# Nanobody variants against a DUF2442 domain-containing protein

The target is a DUF2442 domain-containing protein.

Target sequence: MIPRIKSLSDRDDYKLEVLFDDGKKVLYDVMDDIKTLESFKDLVNIHGLWKQYSLDKSRTCVFWNDFIDLASDSIYEYGNPLA

Starting nanobody, numbered sequentially along the chain: EVQLQASGGGLVQAGGSLRLSCAASGRTDSIRRIAWFRQAPGKEREFVTAILWLSGRTSYTDSVKGRFTISRDNAKNTVYLEMNSLKPEDTAVYYCATNVYLYSSGVLSPESYAYWGQGTQVTVSS

This is the structural model for those sequences.
Amino acid sequence: MIPRIKSLSDRDDYKLEVLFDDGKKVLYDVMDDIKTLESFKDLVNIHGLWKQYSLDKSRTCVFWNDFIDLASDSIYEYGNPLA
Amino acid sequence: EVQLQASGGGLVQAGGSLRLSCAASGRTDSIRRIAWFRQAPGKEREFVTAILWLSGRTSYTDSVKGRFTISRDNAKNTVYLEMNSLKPEDTAVYYCATNVYLYSSGVLSPESYAYWGQGTQVTVSS
Repeated sequence: MIPRIKSLSDRDDYKLEVLFDDGKKVLYDVMDDIKTLESFKDLVNIHGLWKQYSLDKSRTCVFWNDFIDLASDSIYEYGNPLA
Repeated sequence: EVQLQASGGGLVQAGGSLRLSCAASGRTDSIRRIAWFRQAPGKEREFVTAILWLSGRTSYTDSVKGRFTISRDNAKNTVYLEMNSLKPEDTAVYYCATNVYLYSSGVLSPESYAYWGQGTQVTVSS
């Protein structure tokens, strides 16, 4: 089952704090993706883009635009647990 | 594993239309995104369009926007590419590919896709 995001918020250091429906909470570092994926470099290079994320209707994908998105299972599996 | 079968290619006159299909089988519960790439002779594979499996969000390369439409039928595990107003420049082998969960977040690069179908030839005569 693909974990569903209940809520999320950004931090200034390119981190997302994410709460899942099952109660797991993680701090996910998007900088790892920025370093490895060319399209993700726009999150740093385009002023204001980092803050303009949305959660899709299925609550399984965080997206900034058509070419920059992040799956909830990656956040769930690779995020640092907070609670 | 996911197996992909692309079909629907053919020969058409410029201005014509074609519909491609990409049928998925195997571990279809792992599918995150299905994308179409194309490869013209002597060129590298290039991104054409993609659709997120669960949400239905779509993306298109600029040269096909307004002419191509990607859609999905989750009950049949199949993605369709409706190609309208075809141009000779659209001539290529078209491939469908899938990005699966816990694999990669990339959209545009072929390296971001774990499983690939056999290509289907699209030829647009002038």

Every structure and outcome below is computed: the labels reflect how good an interface is predicted to be, and no experiment stands behind them.

## 1. Gly106 to Trp

The first variant changes one residue of the starting nanobody, which serves as the first incumbent. Gly106 lies in CDR3 and makes only marginal contact with the target's Leu37. The mutation replaces the smallest residue with the largest.

The variant falls far behind in the prediction, and the incumbent stays. The model finds no reliable placement for it on the target, so no contacts of Trp106 can be described. A plausible reason is bulk: a large ring may not fit where glycine left room.

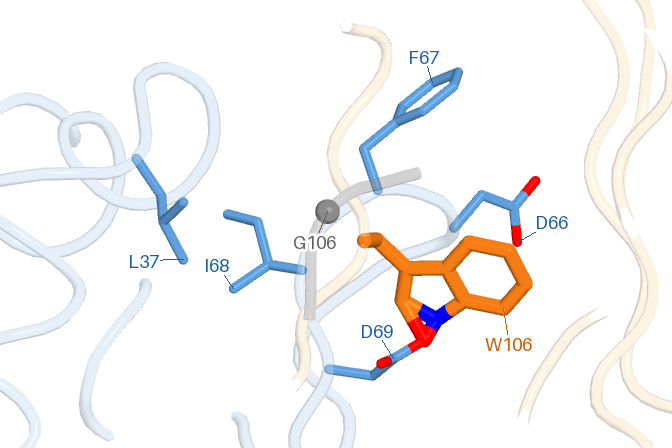
Close-up of Gly106 to Trp, with the old side chain in gray, the new one in orange and the target's Leu37, Asp66, Phe67, Ile68 and Asp69 in blue. In every panel, a dashed line is a polar contact in that particular model; only those that persist from model to model count as bonds in the text.

## 2. Arg57 to Pro with Leu108 to Phe

Two mutations arrive together. In CDR2, Arg57 packs against the target's Phe63 and forms a salt bridge with its Asp66; proline replaces it. In CDR3, Leu108 packs against the target's Phe67; phenylalanine replaces it.

The pair is predicted to be strongly deleterious, and neither mutation is kept. The predicted complex is too uncertain to show what either new residue touches. Proline carries no charge to pair with Asp66, which probably contributes, but this variant cannot separate that loss from the change at 108.

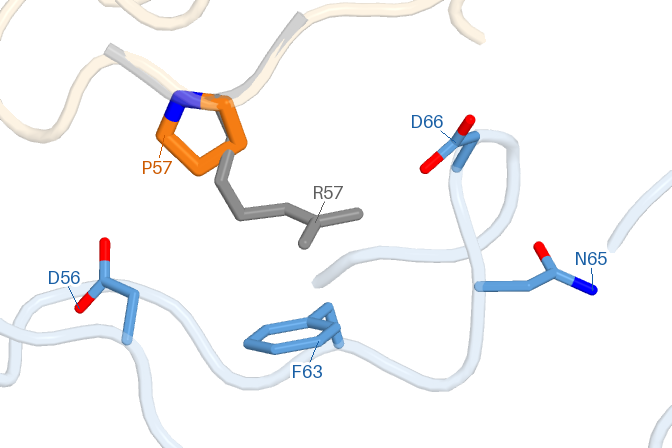
Arg57 to Pro, laid onto the earlier design's pose, with the target's Asp56, Phe63, Asn65 and Asp66.

## 3. Arg57 to Thr

Here Arg57 changes alone, with Leu108 left in place. The arginine still has its salt bridge with the target's Asp66 and its packing on Phe63. Threonine is shorter, polar and uncharged.

A large predicted loss follows, so the incumbent keeps its arginine. Again no dependable binding arrangement emerges, and Thr57's contacts remain unknown. Because this mutation stands alone, the result can be assigned to position 57. The likely cause is the missing positive charge opposite Asp66, a lack that threonine shares with proline.

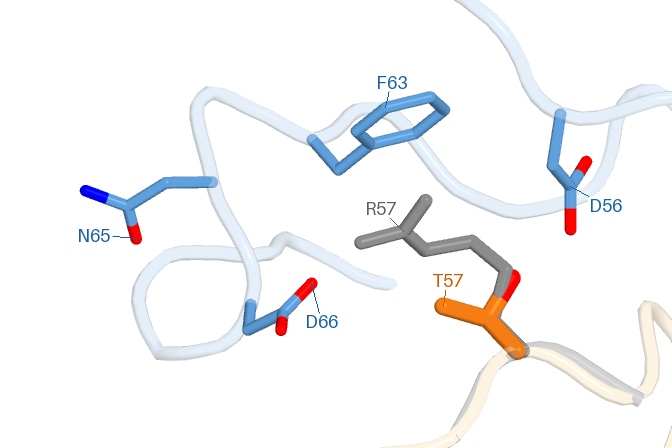
Arg57 to Thr, laid onto the earlier design's pose, with the target's Asp56, Phe63, Asn65 and Asp66.

## 4. Leu54 to Val

Leu54, in CDR2, sits at the edge of the interface, with slight contact to the target's Ile2, Ser58 and Thr60. Valine keeps the hydrophobic character but is a little smaller.

This variant is predicted to be damaging, plainly though not drastically, and the incumbent is unchanged. The computed pose is not trustworthy enough to list Val54's contacts. Leucine's weak contacts do not readily explain the size of the loss; a reduced hydrophobic reach is possible, but no more than that.

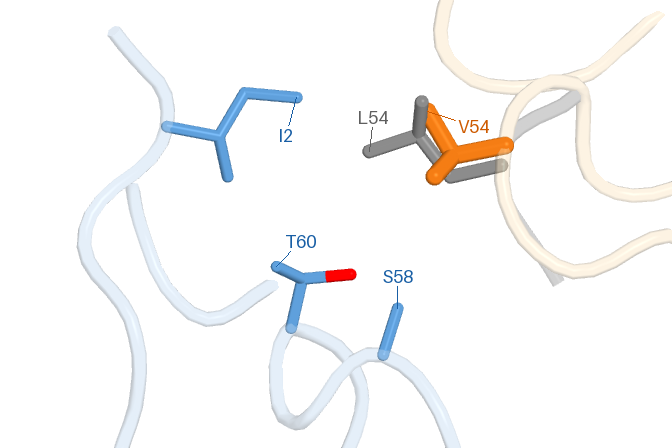
Leu54 to Val, shown with the target's Ile2, Ser58 and Thr60.

## 5. Ser59 to Gly with Leu102 to Ile

In CDR2, Ser59 packs on the target's Asp66 and becomes glycine. In CDR3, Leu102 packs on the target's Asp73 and Glu77, while its backbone hydrogen-bonds to Asp73; it becomes isoleucine.

Binding is predicted to diminish sharply, and both mutations are dropped. With no settled pose, neither residue's new contacts can be read. Glycine removes a side chain that had touched the target, while isoleucine changes the shape of a hydrophobic one. Either could matter, and the pair does not reveal which does.

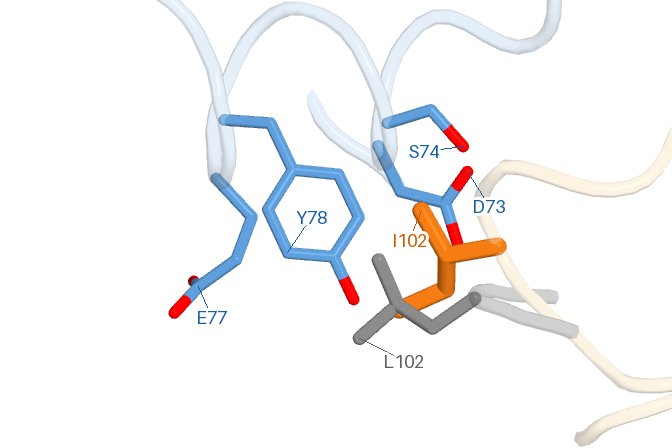
Leu102 to Ile, laid onto the earlier design's pose, with the target's Asp73, Ser74, Glu77 and Tyr78.

## 6. Arg32 to Thr with Ser105 to Leu

Arg32, in CDR1, forms a salt bridge with the target's Asp69 and packs on Ala71. It becomes threonine. Ser105, in CDR3, has only faint contact with Leu37, Asp69 and Leu70 of the target, and becomes leucine.

The variant comes out far behind in the prediction, leaving the incumbent intact. The model offers no firm view of the altered interface. Threonine cannot supply arginine's charge or reach toward Asp69, a reasonable partial explanation, but the contribution of Leu105 remains unresolved.

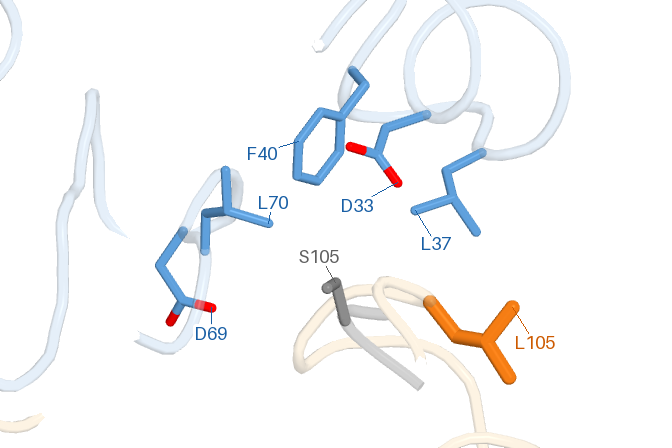
Ser105 to Leu, shown with the target's Asp33, Leu37, Phe40, Asp69 and Leu70.

## 7. Arg32 to Tyr with Ser59 to Ala

Position 32 changes again, this time to tyrosine, replacing the arginine that pairs with the target's Asp69 and packs on Ala71. Alongside it, Ser59, which packs on Asp66, becomes alanine.

The pair is predicted to be beneficial, a plain gain, and both mutations enter the new incumbent. Tyr32 hydrogen-bonds to Asp69 and packs on both Asp69 and Ala71. Ala59 touches Phe67 as well as Asp66, and the backbone of Leu102 gains a hydrogen bond to Tyr78. Tyrosine probably suits this spot because it combines a polar group with a broad aromatic surface, though the gain belongs to the pair.

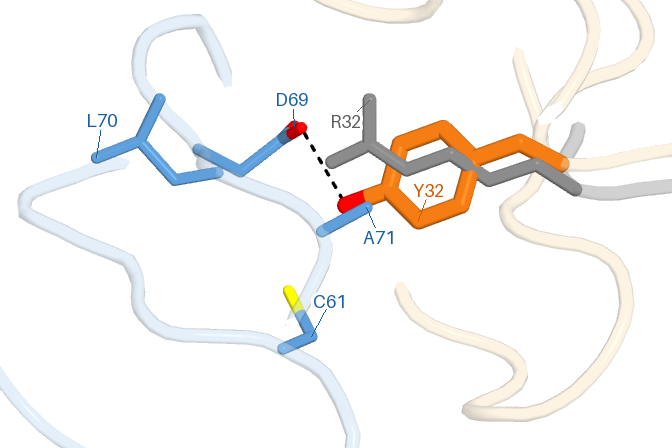
Arg32 to Tyr, shown with the target's Cys61, Asp69, Leu70 and Ala71.

## 8. Leu102 to Asp with Leu108 to Phe

Two CDR3 leucines change. Leu102 packs on the target's Asp73, Glu77 and Tyr78, with backbone hydrogen bonds to Asp73 and Tyr78; aspartate takes its place. Leu108, packed on Phe67, becomes phenylalanine.

A severe predicted loss sends both back, and the incumbent holds. The new contacts cannot be resolved. Aspartate brings negative charge close to the target's acidic Asp73 and Glu77, so repulsion is a likely contributor. Phe108 may also cost something, but it has been tried only in company.

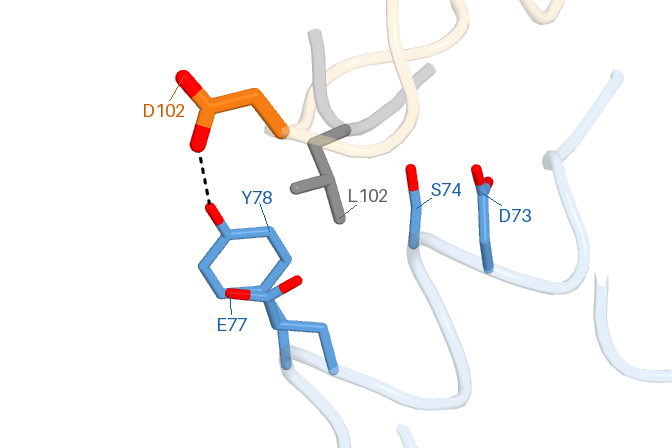
Leu102 to Asp, shown with the target's Asp73, Ser74, Glu77 and Tyr78.

## 9. Tyr101 to Val

Tyr101, in CDR3, packs on the target's Ile2, Ala71 and Asp73. Valine is smaller, with neither the ring nor the hydroxyl.

The mutation is predicted to be neutral, with no meaningful shift either way, and the incumbent keeps tyrosine. Val101 still packs on Ile2 and Asp73 but no longer on Ala71, while Leu54 now packs on Ile2. That added contact may offset the lost one. The aromatic ring does not appear essential to the prediction here.

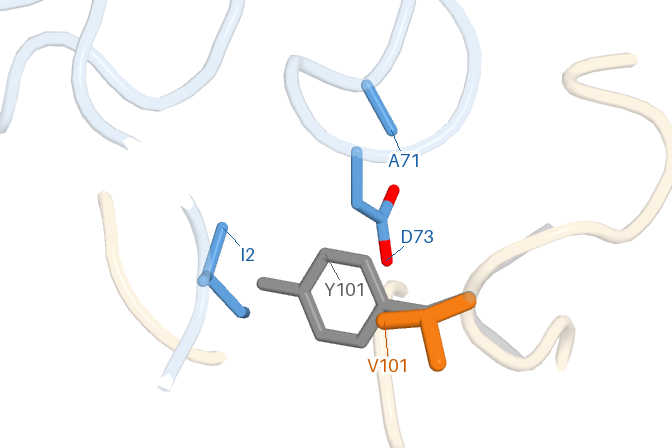
Tyr101 to Val, shown with the target's Ile2, Ala71 and Asp73.

## 10. Ala59 to Lys with Gly106 to Asp

Ala59, carried in the incumbent's CDR2, packs on the target's Asp66 and Phe67; it becomes lysine. Gly106, in CDR3 and only lightly in touch with Leu37, becomes aspartate.

Together they are predicted to be highly damaging, and neither is adopted. No credible interface is available for inspection. Lysine's charge might seem suited to Asp66, so charge at position 59 alone does not account for the loss. Its length, or the added negative charge at 106 near an acidic target surface, may be responsible; the cause stays open.

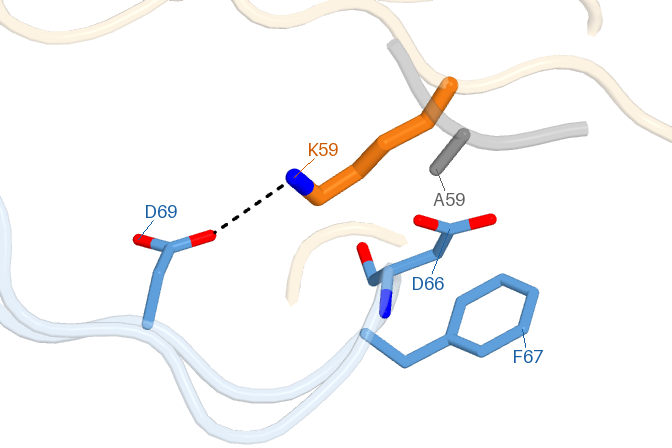
Ala59 to Lys, shown with the target's Asp66, Phe67 and Asp69.

## 11. Tyr101 to Glu

Tyr101 is revisited on its own. In the incumbent it packs on the target's Ile2, Ala71 and Asp73; glutamate replaces that ring with a negatively charged chain.

The variant comes out behind in the prediction, a plain loss, and tyrosine stays. Glu101 lies close to Asp73, placing like charges together. Nearby, Leu102's backbone gains a hydrogen bond to Ser74 but loses the one to Tyr78. Since valine is tolerated at this position, electrostatic repulsion is a more likely explanation than the absence of the ring.

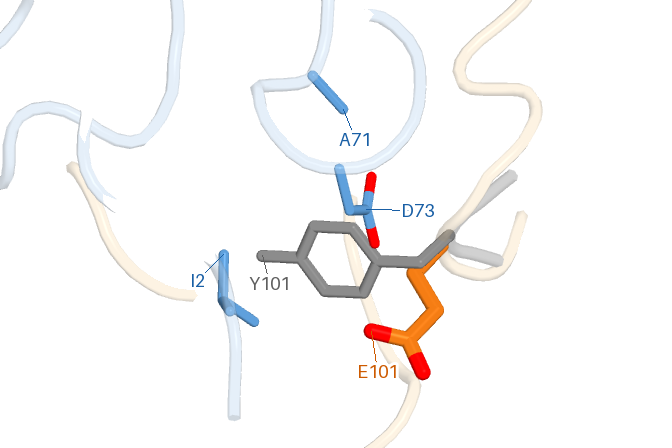
Tyr101 to Glu, shown with the target's Ile2, Ala71 and Asp73.

## 12. Leu52 to Ala

Leu52, in CDR2, packs on the target's Cys61. Alanine is also nonpolar but much shorter.

The mutation is predicted to be deleterious, again by a plain margin, so leucine remains. Ala52 has no lasting contact with the target. Arg57 picks up a salt bridge with Asp69, yet Tyr32 loses its packing on that same residue. The lost hydrophobic contact is the simplest explanation, and the additional salt bridge evidently does not compensate in the prediction.

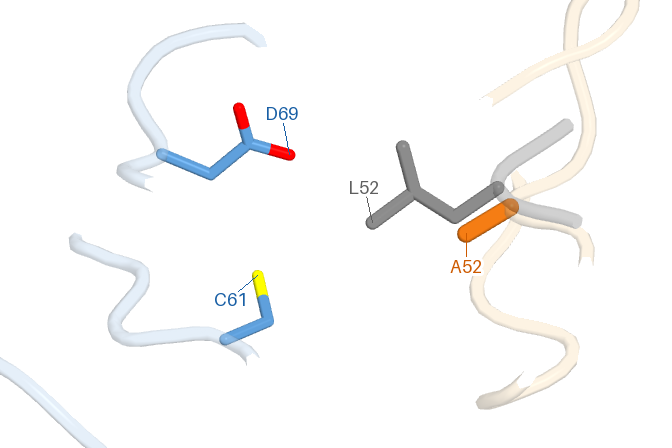
Leu52 to Ala, shown with the target's Cys61 and Asp69.

## 13. Arg33 to Asn with Thr58 to Val

Arg33, in CDR1, forms a salt bridge with the target's Asp69 and becomes asparagine. Thr58, in CDR2, grazes Asp66 and becomes valine.

The variant suffers a large predicted loss, and the incumbent carries on unchanged. The model cannot place the pair convincingly, leaving the new contacts undefined. Asparagine is polar but uncharged, so losing the salt bridge to Asp69 is a probable factor. The effect of Val58 cannot be isolated.

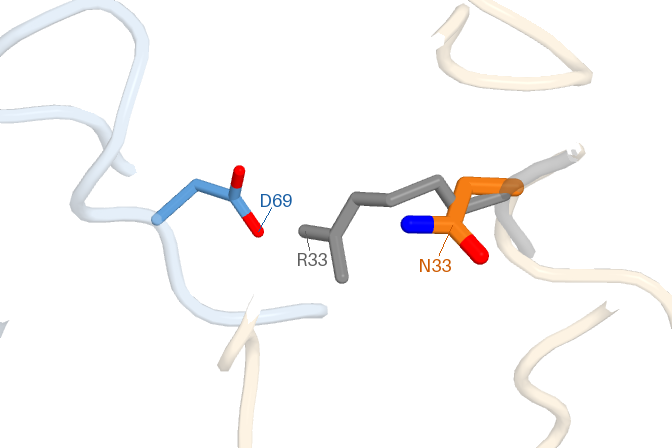
Arg33 to Asn, laid onto the earlier design's pose, with the target's Asp69.

## 14. Ser55 to Asn with Ser105 to Thr

Ser55, in CDR2, packs on the target's Asp56 and becomes asparagine. Ser105, in CDR3, packs on Leu37 in the incumbent and becomes threonine.

This pair is predicted to boost binding by a large margin, and both mutations are carried forward. Asn55 keeps its packing on Asp56 and adds a hydrogen bond to it. Thr105 packs on Asp33, Leu37 and Phe40. Asparagine's longer polar side chain and threonine's extra methyl group plausibly account for the added contacts, but their separate shares of the gain are unknown.

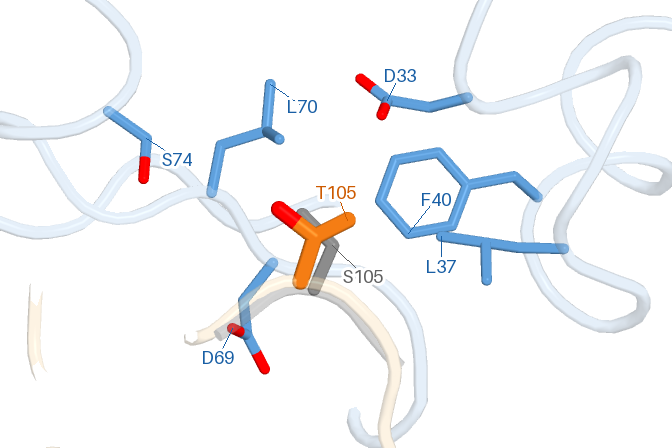
Ser105 to Thr, shown with the target's Asp33, Leu37, Phe40, Asp69, Leu70 and Ser74.

## 15. Tyr101 to Arg

Position 101 changes once more. Tyr101 packs on the target's Ile2, Ala71 and Asp73; arginine exchanges its ring for a long, positively charged chain.

The mutation is predicted to be advantageous, a plain gain, and Arg101 joins the incumbent. It packs on Ile2 and Asp73 and forms a salt bridge with Asp73, while contact with Ala71 disappears. Leu52 also packs on Asp69. Opposite charge is the likely benefit, consistent with the neutral result for valine and the loss with glutamate.

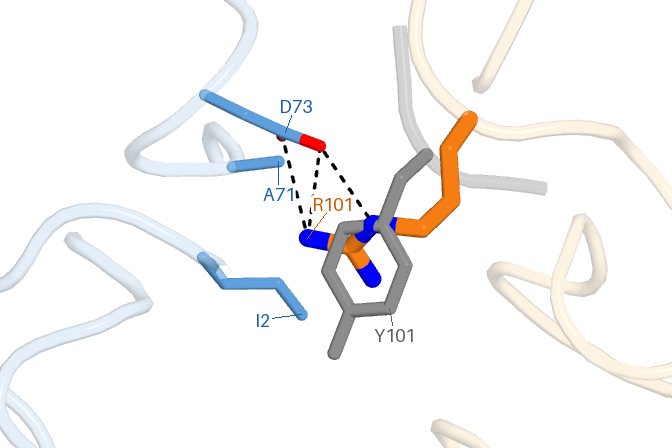
Tyr101 to Arg, shown with the target's Ile2, Ala71 and Asp73.

## 16. Tyr32 to Ser with Arg33 to Phe

Two neighbouring CDR1 residues change. Tyr32 hydrogen-bonds to the target's Asp69 and packs on Asp69 and Ala71; it becomes serine. Arg33, which forms a salt bridge with Asp69, becomes phenylalanine.

The prediction puts this variant far behind, and both original residues stay. Its interface is left without a reliable model. Serine lacks tyrosine's aromatic surface, and phenylalanine lacks arginine's charge. Both changes plausibly weaken the hold on Asp69, but their effects cannot be divided.

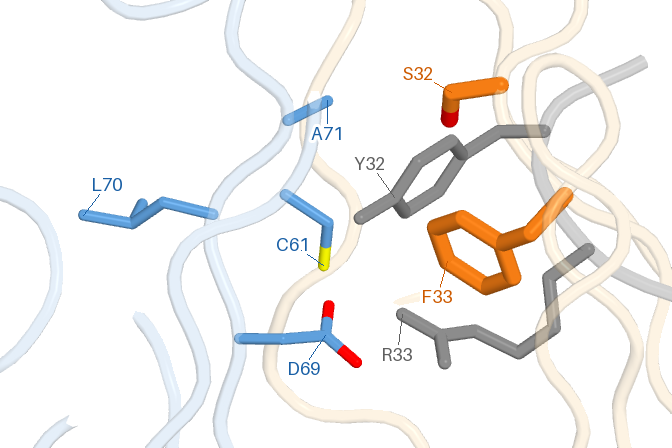
Tyr32 to Ser and Arg33 to Phe, shown with the target's Cys61, Asp69, Leu70 and Ala71.

## Final design

The best design overall is the incumbent from the Tyr101 to Arg variant. It combines Tyr32, Asn55, Ala59, Arg101 and Thr105, and is predicted to be far better than the starting nanobody.

Final sequence: EVQLQASGGGLVQAGGSLRLSCAASGRTDSIYRIAWFRQAPGKEREFVTAILWLNGRTAYTDSVKGRFTISRDNAKNTVYLEMNSLKPEDTAVYYCATNVRLYSTGVLSPESYAYWGQGTQVTVSS

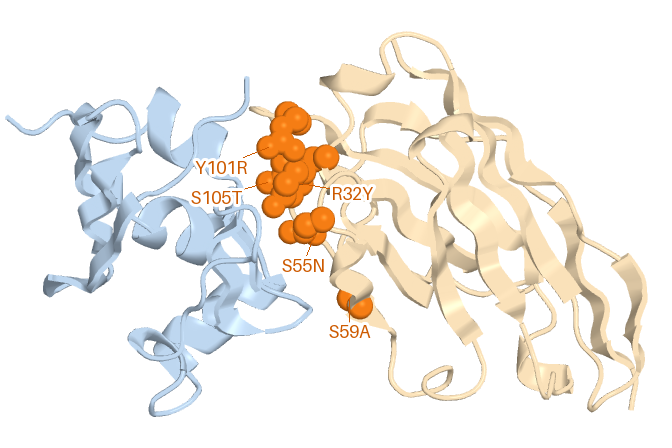
The whole final complex, with the target in pale blue, the binder in pale orange and the side chains that differ from the start as orange spheres.

## What this target wants from a binder

The predictions favor positive charge facing the target's acidic surface. Arg57 opposite Asp66 has the clearest support, since threonine alone brings a large predicted loss. Arg101 suits Asp73; valine is tolerated there, but glutamate is best avoided. Arg33 should probably be kept for Asp69, although both replacements came with other mutations.

Position 32 favors tyrosine, which combines polarity with aromatic surface; the small polar replacements fared badly, but only in pairs. Leu52 supplies useful hydrophobic contact, and Leu54 also merits keeping, for less obvious reasons. Leu102 and Leu108 are prudent to retain, with their replacements tested only in combinations.

Compact side chains with a little extra reach look promising at 55 and 105: asparagine for Asp56, and threonine near Leu37 and Phe40. Their large predicted gain is shared. Alanine fits at 59 within a favorable pair, while glycine and lysine appeared in unfavorable ones. Gly106 should stay small, as tryptophan alone is strongly disfavored. Across the site, the predictions advise against added negative charge near Asp73 and Glu77, and against giving up established salt bridges.